Student: The target is an Ig-like domain-containing protein from Epibacterium ulvae.

Target sequence: MKKLFLATVLVISSVAAAQSETYRCKFHDPGRYNTIPKEVLVKVAPNNAGAEVVDPILLSERQAPKAARFVDNNSKLLRVRWRVDGATFRGGAKSDMDFSMVYRKARNRASITLTIANFDNTDSGTGHCVLE

Starting antibody Fv: VH: QVQLTESGPGLVAPSQSLSITCTVSGFSLTDYSVHWVRQPPGKGLEWLVVIRYTGNTNYNSALKSRLSISKDNSKSQVFLKMNSLQTDDTAMYYCARKDLTLYWGQGTTLTVSS VL: DIELTQSPATLSVTPGDSVSLSCRASQSVSFELHWYQQKSHESPRLLIKYAKALESGIPSRFSGSGSGTDFTLSINSVETEDFGMYFCQQQDELPLTFGGGTKLEIK

The predicted pose of the binder on its target:
């Protein structure tokens, strides 16, 4: 009985993707502040070695493609975080925009959140991705 | 250095079949998708087919009855076959690696003529 | 299939002129529109990716603008090596489709 109990303890972990993958993610809701991009491309290097992001805000700020600040791509989900540095807002103010996206592969559901530097406000949206 | 090189028969008679090979180097076919695109002389580009790193494919619906694509990962080769050739299949045929954008080979000319 | 319509079909210009080439999509392609230059008997050369991003090694006199359905490639002060064909390409969905091209030629 003691031996069987030990044999059933499995380390629950997700395996990192072994190959380069590109996800096209689309979001319908522009968010409360109209800052959620309609589309984001995420290219993930093998074994979570890094990721690059393309979105309309990065393109407008001449920063695309942008190296992600964090990536975790496995069989269950894709997590990615990136920043638009010094994005221009109404009135000429500049602030960093920090995006976080989680794509849950089994349900084909992505969520995205935005935090603007030095603001308490956030923006968010949901969408779906296609693996290219 | 990434490189794609197309090779094919050059000249083929109508009603015959085409077989073109794309030999790749500088990347693995287990990591990237490869597309085929053709360009008739003096005309625009027409997408034909993709084979993904997984082996999954999509075909141009107008041509799918005549096209097939396959690959050999160990030989770094992608194979395009087209049946029932006609003179309007005369074109430059390109393979291209898809990363975020297409990276093109040099192309190979096919002439379909009696 | 997404149709890309380029205009004009031909531009005749003198070196030093500035030009704009139009590409219009039959439905939104978001930012997934690329511009290529093609010289006779050569493969396409990527100039502008994602409507606006200059490809590495491409001179800064090239620029792109637009999103959705209407896109523009601009060449500020055309040089003699710029003559040739220019194509737009979308990758928002399969089949990948290409514009019919604009020929840039010396006046």
């Amino acid at each position: 009985m003691k031996k069987l109990f030990l044999a059933t303890v499995l380390v629950i972990s997700s395996v990192a993707a072994a190959q380069s993958e590109t996800y096209r993610c689309k979001f319908h809701d522009p968010g409360r502040y109209n800052t959620i991009p309609k589309e984001v491309l995420v290219k993930v290097a093998p074994n979570n070695a890094g990721a690059e992001v393309v979105d309309p805000i990065l393109l407008s700020e001449r920063q695309a493609p942008k190296a992600a600040r964090f990536v975790d791509n496995n069989s269950k989900l894709l997590r990615v975080r990136w920043r638009v540095d010094g994005a221009t807002f109404r009135g000429g103010a500049k602030s960093d925009m920090d995006f976080s996206m989680v794509y849950r592969k089994a349900r084909n559901r992505a969520s995205i959140t935005l935090t603007i530097a030095n603001f308490d406000n956030t923006d968010s949206g949901t969408g779906h991705c296609v693996l290219e | 250095q990434v490189q794609l090189t197309e090779s094919g028969p050059g000249l083929v008679a109508p009603s015959q079949s085409l077989s073109i090979t794309c030999t790749v180097s500088g990347f693995s076919l287990t990591d990237y998708s490869v597309h085929w695109v053709r360009q008739p002389p003096g005309k625009g580009l027409e997408w034909l087919v993709v084979i993904r790193y997984t082996g999954n494919t999509n075909y141009n619906s107008a041509l799918k009855s005549r096209l097939s694509i396959s690959k050999d990962n160990s030989k770094s080769q992608v194979f395009l076959k087209m049946n029932s050739l006609q003179t309007d299949d005369t074109a430059m045929y390109y393979c291209a690696r898809k990363d975020l954008t297409l990276y093109w080979g040099q192309g190979t000319t096919l002439t379909v003529s009696s | 299939d997404i149709e890309l319509t380029q205009s004009p079909a031909t531009l005749s210009v003198t070196p030093g002129d500035s030009v704009s080439l139009s590409c219009r999509a039959s439905q939104s392609v978001s930012f997934e529109l690329h511009w290529y230059q093609q010289k006779s008997h050569e493969s396409p050369r990527l100039l502008i990716k994602y409507a606006k991003a200059l490809e590495s090694g491409i001179p800064s006199r090239f620029s792109g603008s637009g999103s959705g359905t209407d896109f523009t490639l601009s060449i500020n002060s055309v040089e003699t090596e710029d003559f040739g064909m220019y194509f737009c390409q979308q990758q928002d969905e399969l089949p990948l489709t290409f514009g019919g091209g604009t020929k840039l030629e010396i006046k």

Tutor: Every structure and outcome here is a computer prediction, with no binding measurements behind it.

Student: Numbering each chain sequentially, heavy Y53 rests against target Q19, and light Y50 against target L41, V54 and L59. Does heavy Y53F + light Y50N give the target a stronger partner?

Tutor: No, a far weaker one is predicted, with no reliable placement. Losing light Y50's ring from that hydrophobic patch may be responsible, but the swaps aren't separated. The start remains our template, the best design so far.

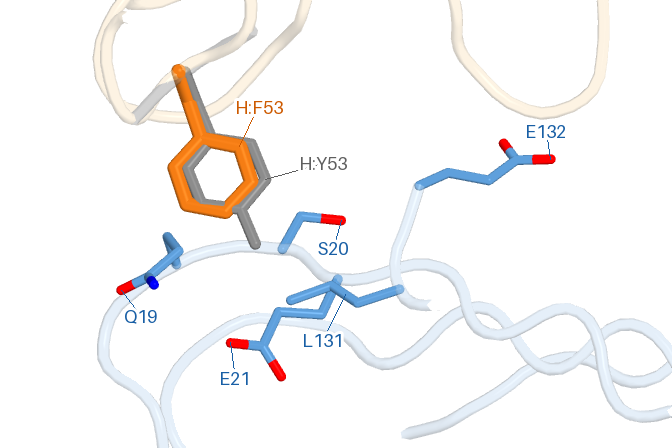
Heavy Y53F on the earlier pose, near target Q19, S20 and E21, with the old side chain gray, the new orange and the target blue. Here and below, any dashes link polar atoms that lie close in one sampled model; the description keeps to bonds found in a majority of the models.

Student: Heavy D31 grazes target Q19 and S20. Light E32 touches target L41 and forms a salt bridge with R24, but lies near the acidic E39 and E132. Is heavy D31L + light E32N a gain or a loss?

Tutor: A large predicted gain, and our new template. Heavy L31 contacts target Q19 and P46, with a backbone hydrogen bond to S20. Light N32 hydrogen-bonds to target R24 and E39. A neutral amide can engage both charges without repulsion, while leucine suits proline's nonpolar ring. Either swap could account for the gain.

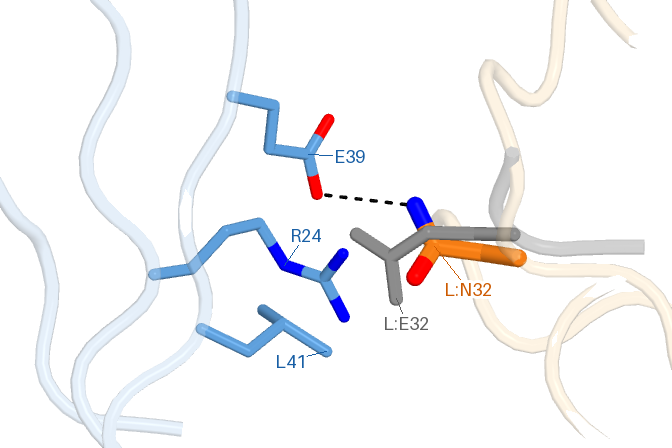
Light E32N with target R24, E39 and L41.

Student: Light K52 lies against target L59. Which way does light K52L shift affinity?

Tutor: Downward; affinity likely drops, so the template stays. Leucine still touches L59, but heavy Y32 loses target P46 and light K49 loses target P65. The local contact doesn't explain those changes.

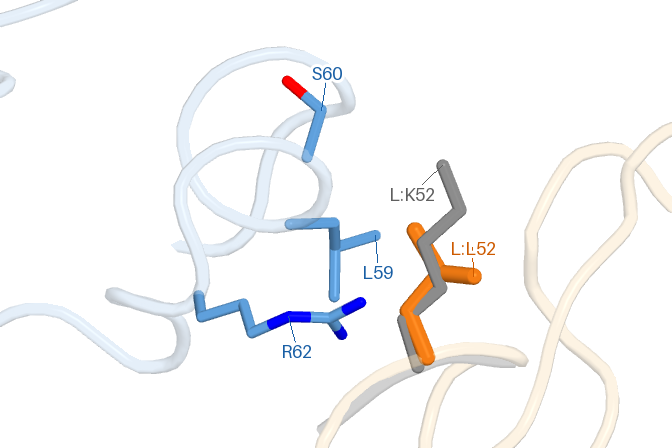
Light K52L with target L59, S60 and R62.

Student: Light F31 nestles among target E39, L41, V54, D55, P56 and L59, while light A53 skims target L59 and A64. So if I introduce light F31G + A53L, does binding go down?

Tutor: Yes, predicted binding drops sharply, and no dependable pose emerges. Glycine removes the ring filling that site, a plausible cause, though the bulkier leucine could contribute. We keep the template.

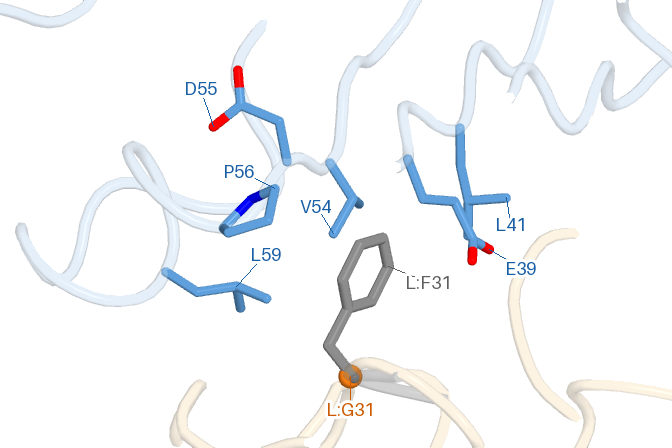
Light F31G on the earlier pose, with target L41, V54, P56 and L59.

Student: Heavy L31 contacts target Q19, S20 and P46, and light F31 occupies that same site. Would heavy L31I + light F31M lose grip?

Tutor: Yes, its modelled grip loosens greatly, leaving the pose uncertain and the template unchanged. Both residues stay hydrophobic, so shape may matter: methionine lacks a flat ring, and isoleucine branches closer to the backbone.

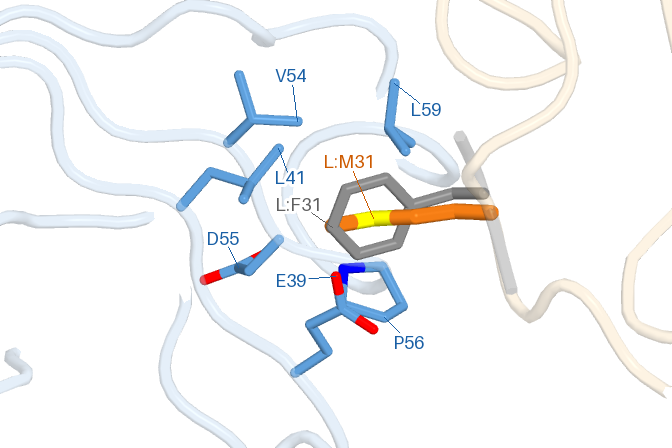
Light F31M with target L41, V54, P56 and L59.

Student: Heavy D99 forms a salt bridge with target K43, and heavy L100 touches target K43 and P65. Does heavy D99E + L100Y make a stronger partner?

Tutor: No, a much weaker one in the prediction, without a credible placement, so neither is kept. Charge is preserved but both side chains grow, suggesting limited room for this CDR-H3 loop.

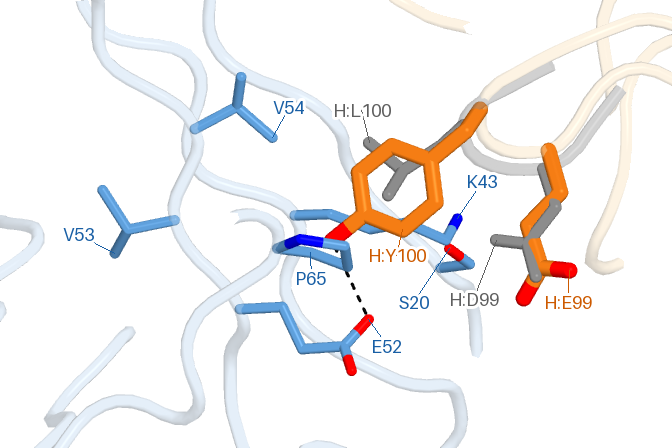
Heavy D99E + L100Y with target S20, K43, E52 and P65.

Student: Back to light F31, beside target L41, V54, P56 and L59. Is light F31W a gain or a loss?

Tutor: A large computed loss, so phenylalanine stays. Tryptophan keeps most neighbors but misses target D55. Meanwhile heavy L31 loses its bond to target S20, heavy Y32 loses target P46, and heavy L100 loses target P65. The larger ring may disturb how the whole antibody sits.

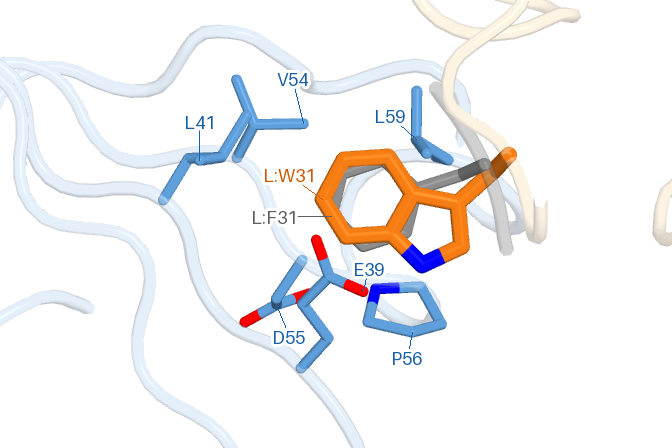
Light F31W with target L41, V54, D55, P56 and L59.

Student: Light D92 sits near target E39, another acid. Which way does light D92N move affinity?

Tutor: Upward; affinity likely rises, and this becomes the template. Light N92 only brushes target R24 and E39, while light Q91 gains a hydrogen bond to target E132. Removing repulsion with little change in size is a likely reason.

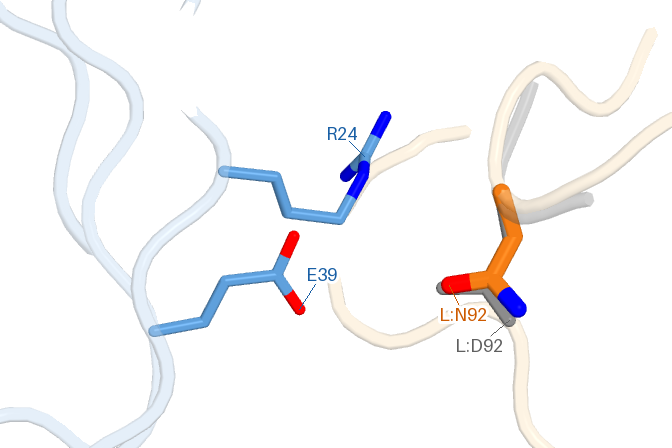
Light D92N with target R24 and E39.

Student: Heavy Y53 now touches target Q19 and hydrogen-bonds to E21, and light N92 has those faint contacts. If I introduce heavy Y53H + light N92D, does binding go down?

Tutor: Yes, it is predicted to drop, and the template stands. Heavy H53 hydrogen-bonds to target Q19 instead of E21. Light D92 gains a salt bridge and backbone hydrogen bond to target R24, but faces E39 again, and light N32 loses its bond to R24. That fits an acid being costly here, although histidine may share the blame.

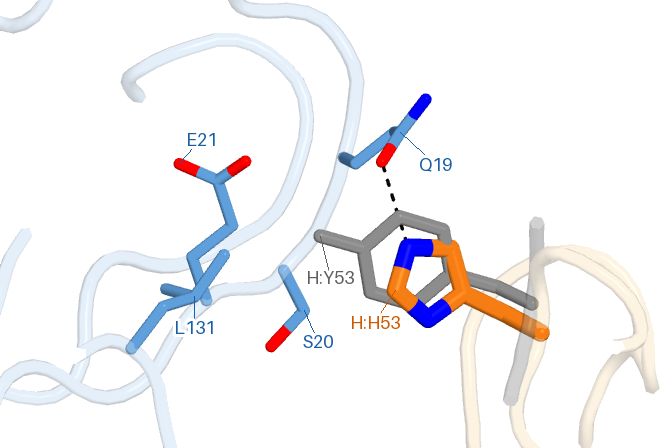
Heavy Y53H with target Q19, S20 and E21.

Student: Heavy T30 hardly reaches target Q19, and heavy Y53 engages target Q19 and E21. Would heavy T30Q + Y53T lose grip?

Tutor: No, its predicted grip tightens, making it the template. Heavy Q30 still only grazes Q19, and heavy T53 keeps Q19 without the E21 bond. These contacts don't explain the gain, but the tyrosine appears dispensable.

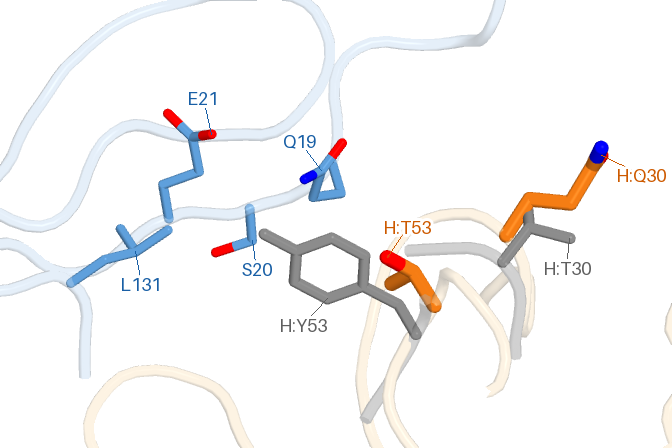
Heavy T30Q + Y53T with target Q19, S20 and E21.

Student: Heavy T53 meets target Q19, and light Y50 covers target L41, V54 and L59. Does heavy T53V + light Y50S make a stronger partner?

Tutor: No, a far weaker one is expected, so we keep the template. The antibody adopts another pose, with heavy V53 against target N121 and light S50 at target A93 and K94. Both designs replacing light Y50 fare badly, suggesting its ring anchors the pose, though both also change heavy 53.

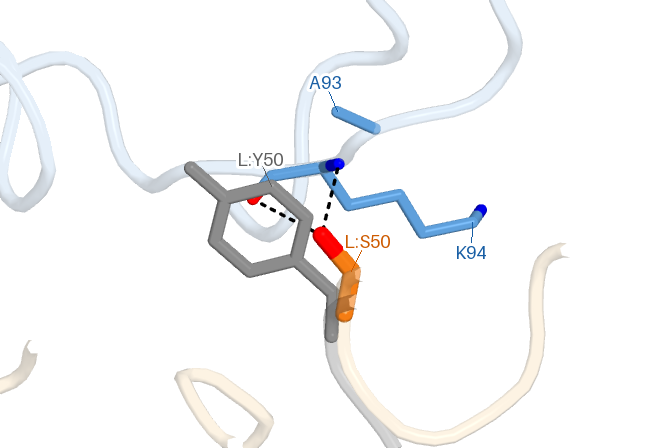
Light Y50S with target A93 and K94, the old binder overlaid on the variant's pose.

Student: With heavy T53 against target Q19, is heavy T53S alone a gain or a loss?

Tutor: Seemingly neither; the prediction is a wash, and threonine stays. Serine still touches Q19, so the methyl group probably adds little.

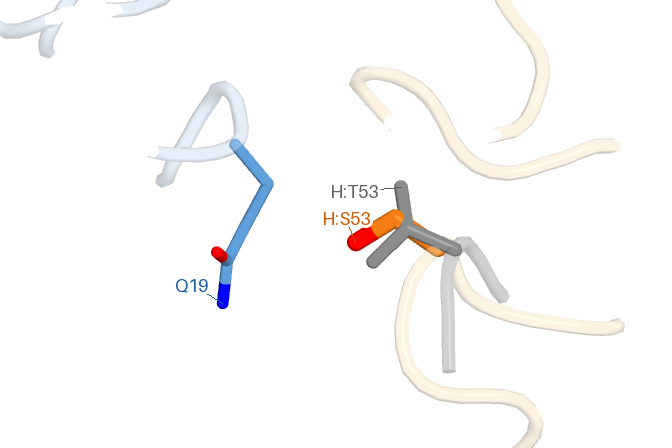
Heavy T53S with target Q19.

Student: Heavy L31 now contacts target A17, S20 and P46. Heavy D99 hydrogen-bonds to target S20 and pairs with K43. Which way does heavy L31E + D99R shift affinity?

Tutor: Steeply downward in the prediction, so neither is adopted. Heavy E31 keeps only target P46. Heavy R99 finds a salt bridge with target E52 and a backbone hydrogen bond to K43, while heavy Y32 trades target S20 and P46 for K43. The new bridge apparently cannot offset the lost K43 charge pair and S20 bonds.

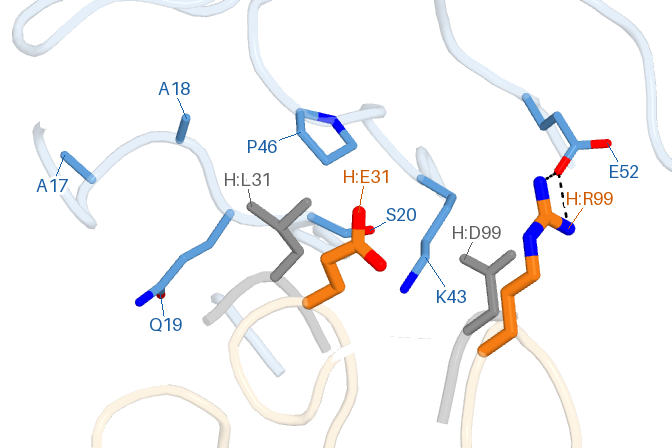
Heavy L31E + D99R with target A17, S20, K43, P46 and E52.

Student: Heavy T53 touches target Q19, and heavy D99 holds target S20 and K43. If I introduce heavy T53A + D99I, does binding go down?

Tutor: Yes, modelled binding falls a long way, and the template stays. Heavy A53 still touches Q19. Heavy I99 lies against K43 but makes neither the salt bridge nor the S20 hydrogen bond. That seems the likelier cause, though it isn't isolated.

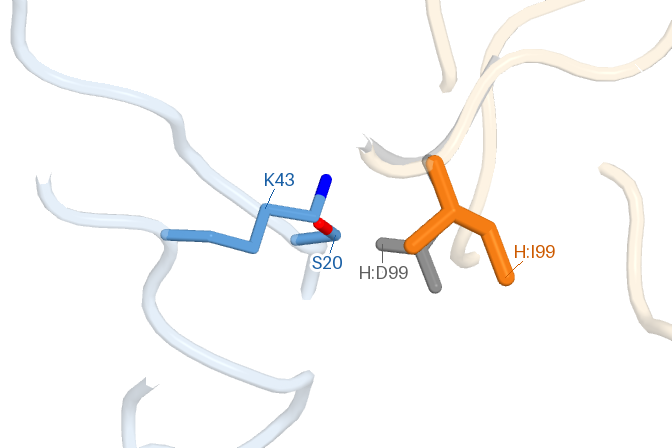
Heavy D99I with target S20 and K43.

Student: Which design is best overall?

Tutor: The one carrying heavy T30Q + D31L + Y53T and light E32N + D92N. It has a confidently modelled interface and is predicted to bind far better than the start.

Final sequence: VH: QVQLTESGPGLVAPSQSLSITCTVSGFSLQLYSVHWVRQPPGKGLEWLVVIRTTGNTNYNSALKSRLSISKDNSKSQVFLKMNSLQTDDTAMYYCARKDLTLYWGQGTTLTVSS VL: DIELTQSPATLSVTPGDSVSLSCRASQSVSFNLHWYQQKSHESPRLLIKYAKALESGIPSRFSGSGSGTDFTLSINSVETEDFGMYFCQQQNELPLTFGGGTKLEIK

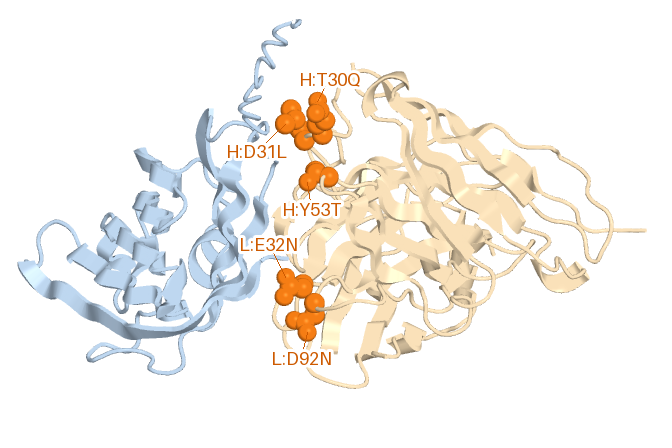
The final complex, with the target pale blue, the antibody pale orange and changed side chains as orange spheres.

Student: What does this target want from a binder?

Tutor: The predictions favor light F31 and Y50 as aromatic cover for target L41, V54 and L59, with light K52 retained alongside. Near target R24 and E39, they favor neutral amides at light 32 and 92. On the heavy chain, they favor L31 against target A17 and P46, D99 pairing with target K43 and S20, and L100 against target K43 and P65. Heavy 53 accepts a small threonine or serine beside target Q19.

They argue against acids facing target E39, enlarging light F31 to tryptophan and, on evidence from paired swaps only, removing either light-chain ring, enlarging heavy 99 and 100, or giving up the negative charge at heavy 99.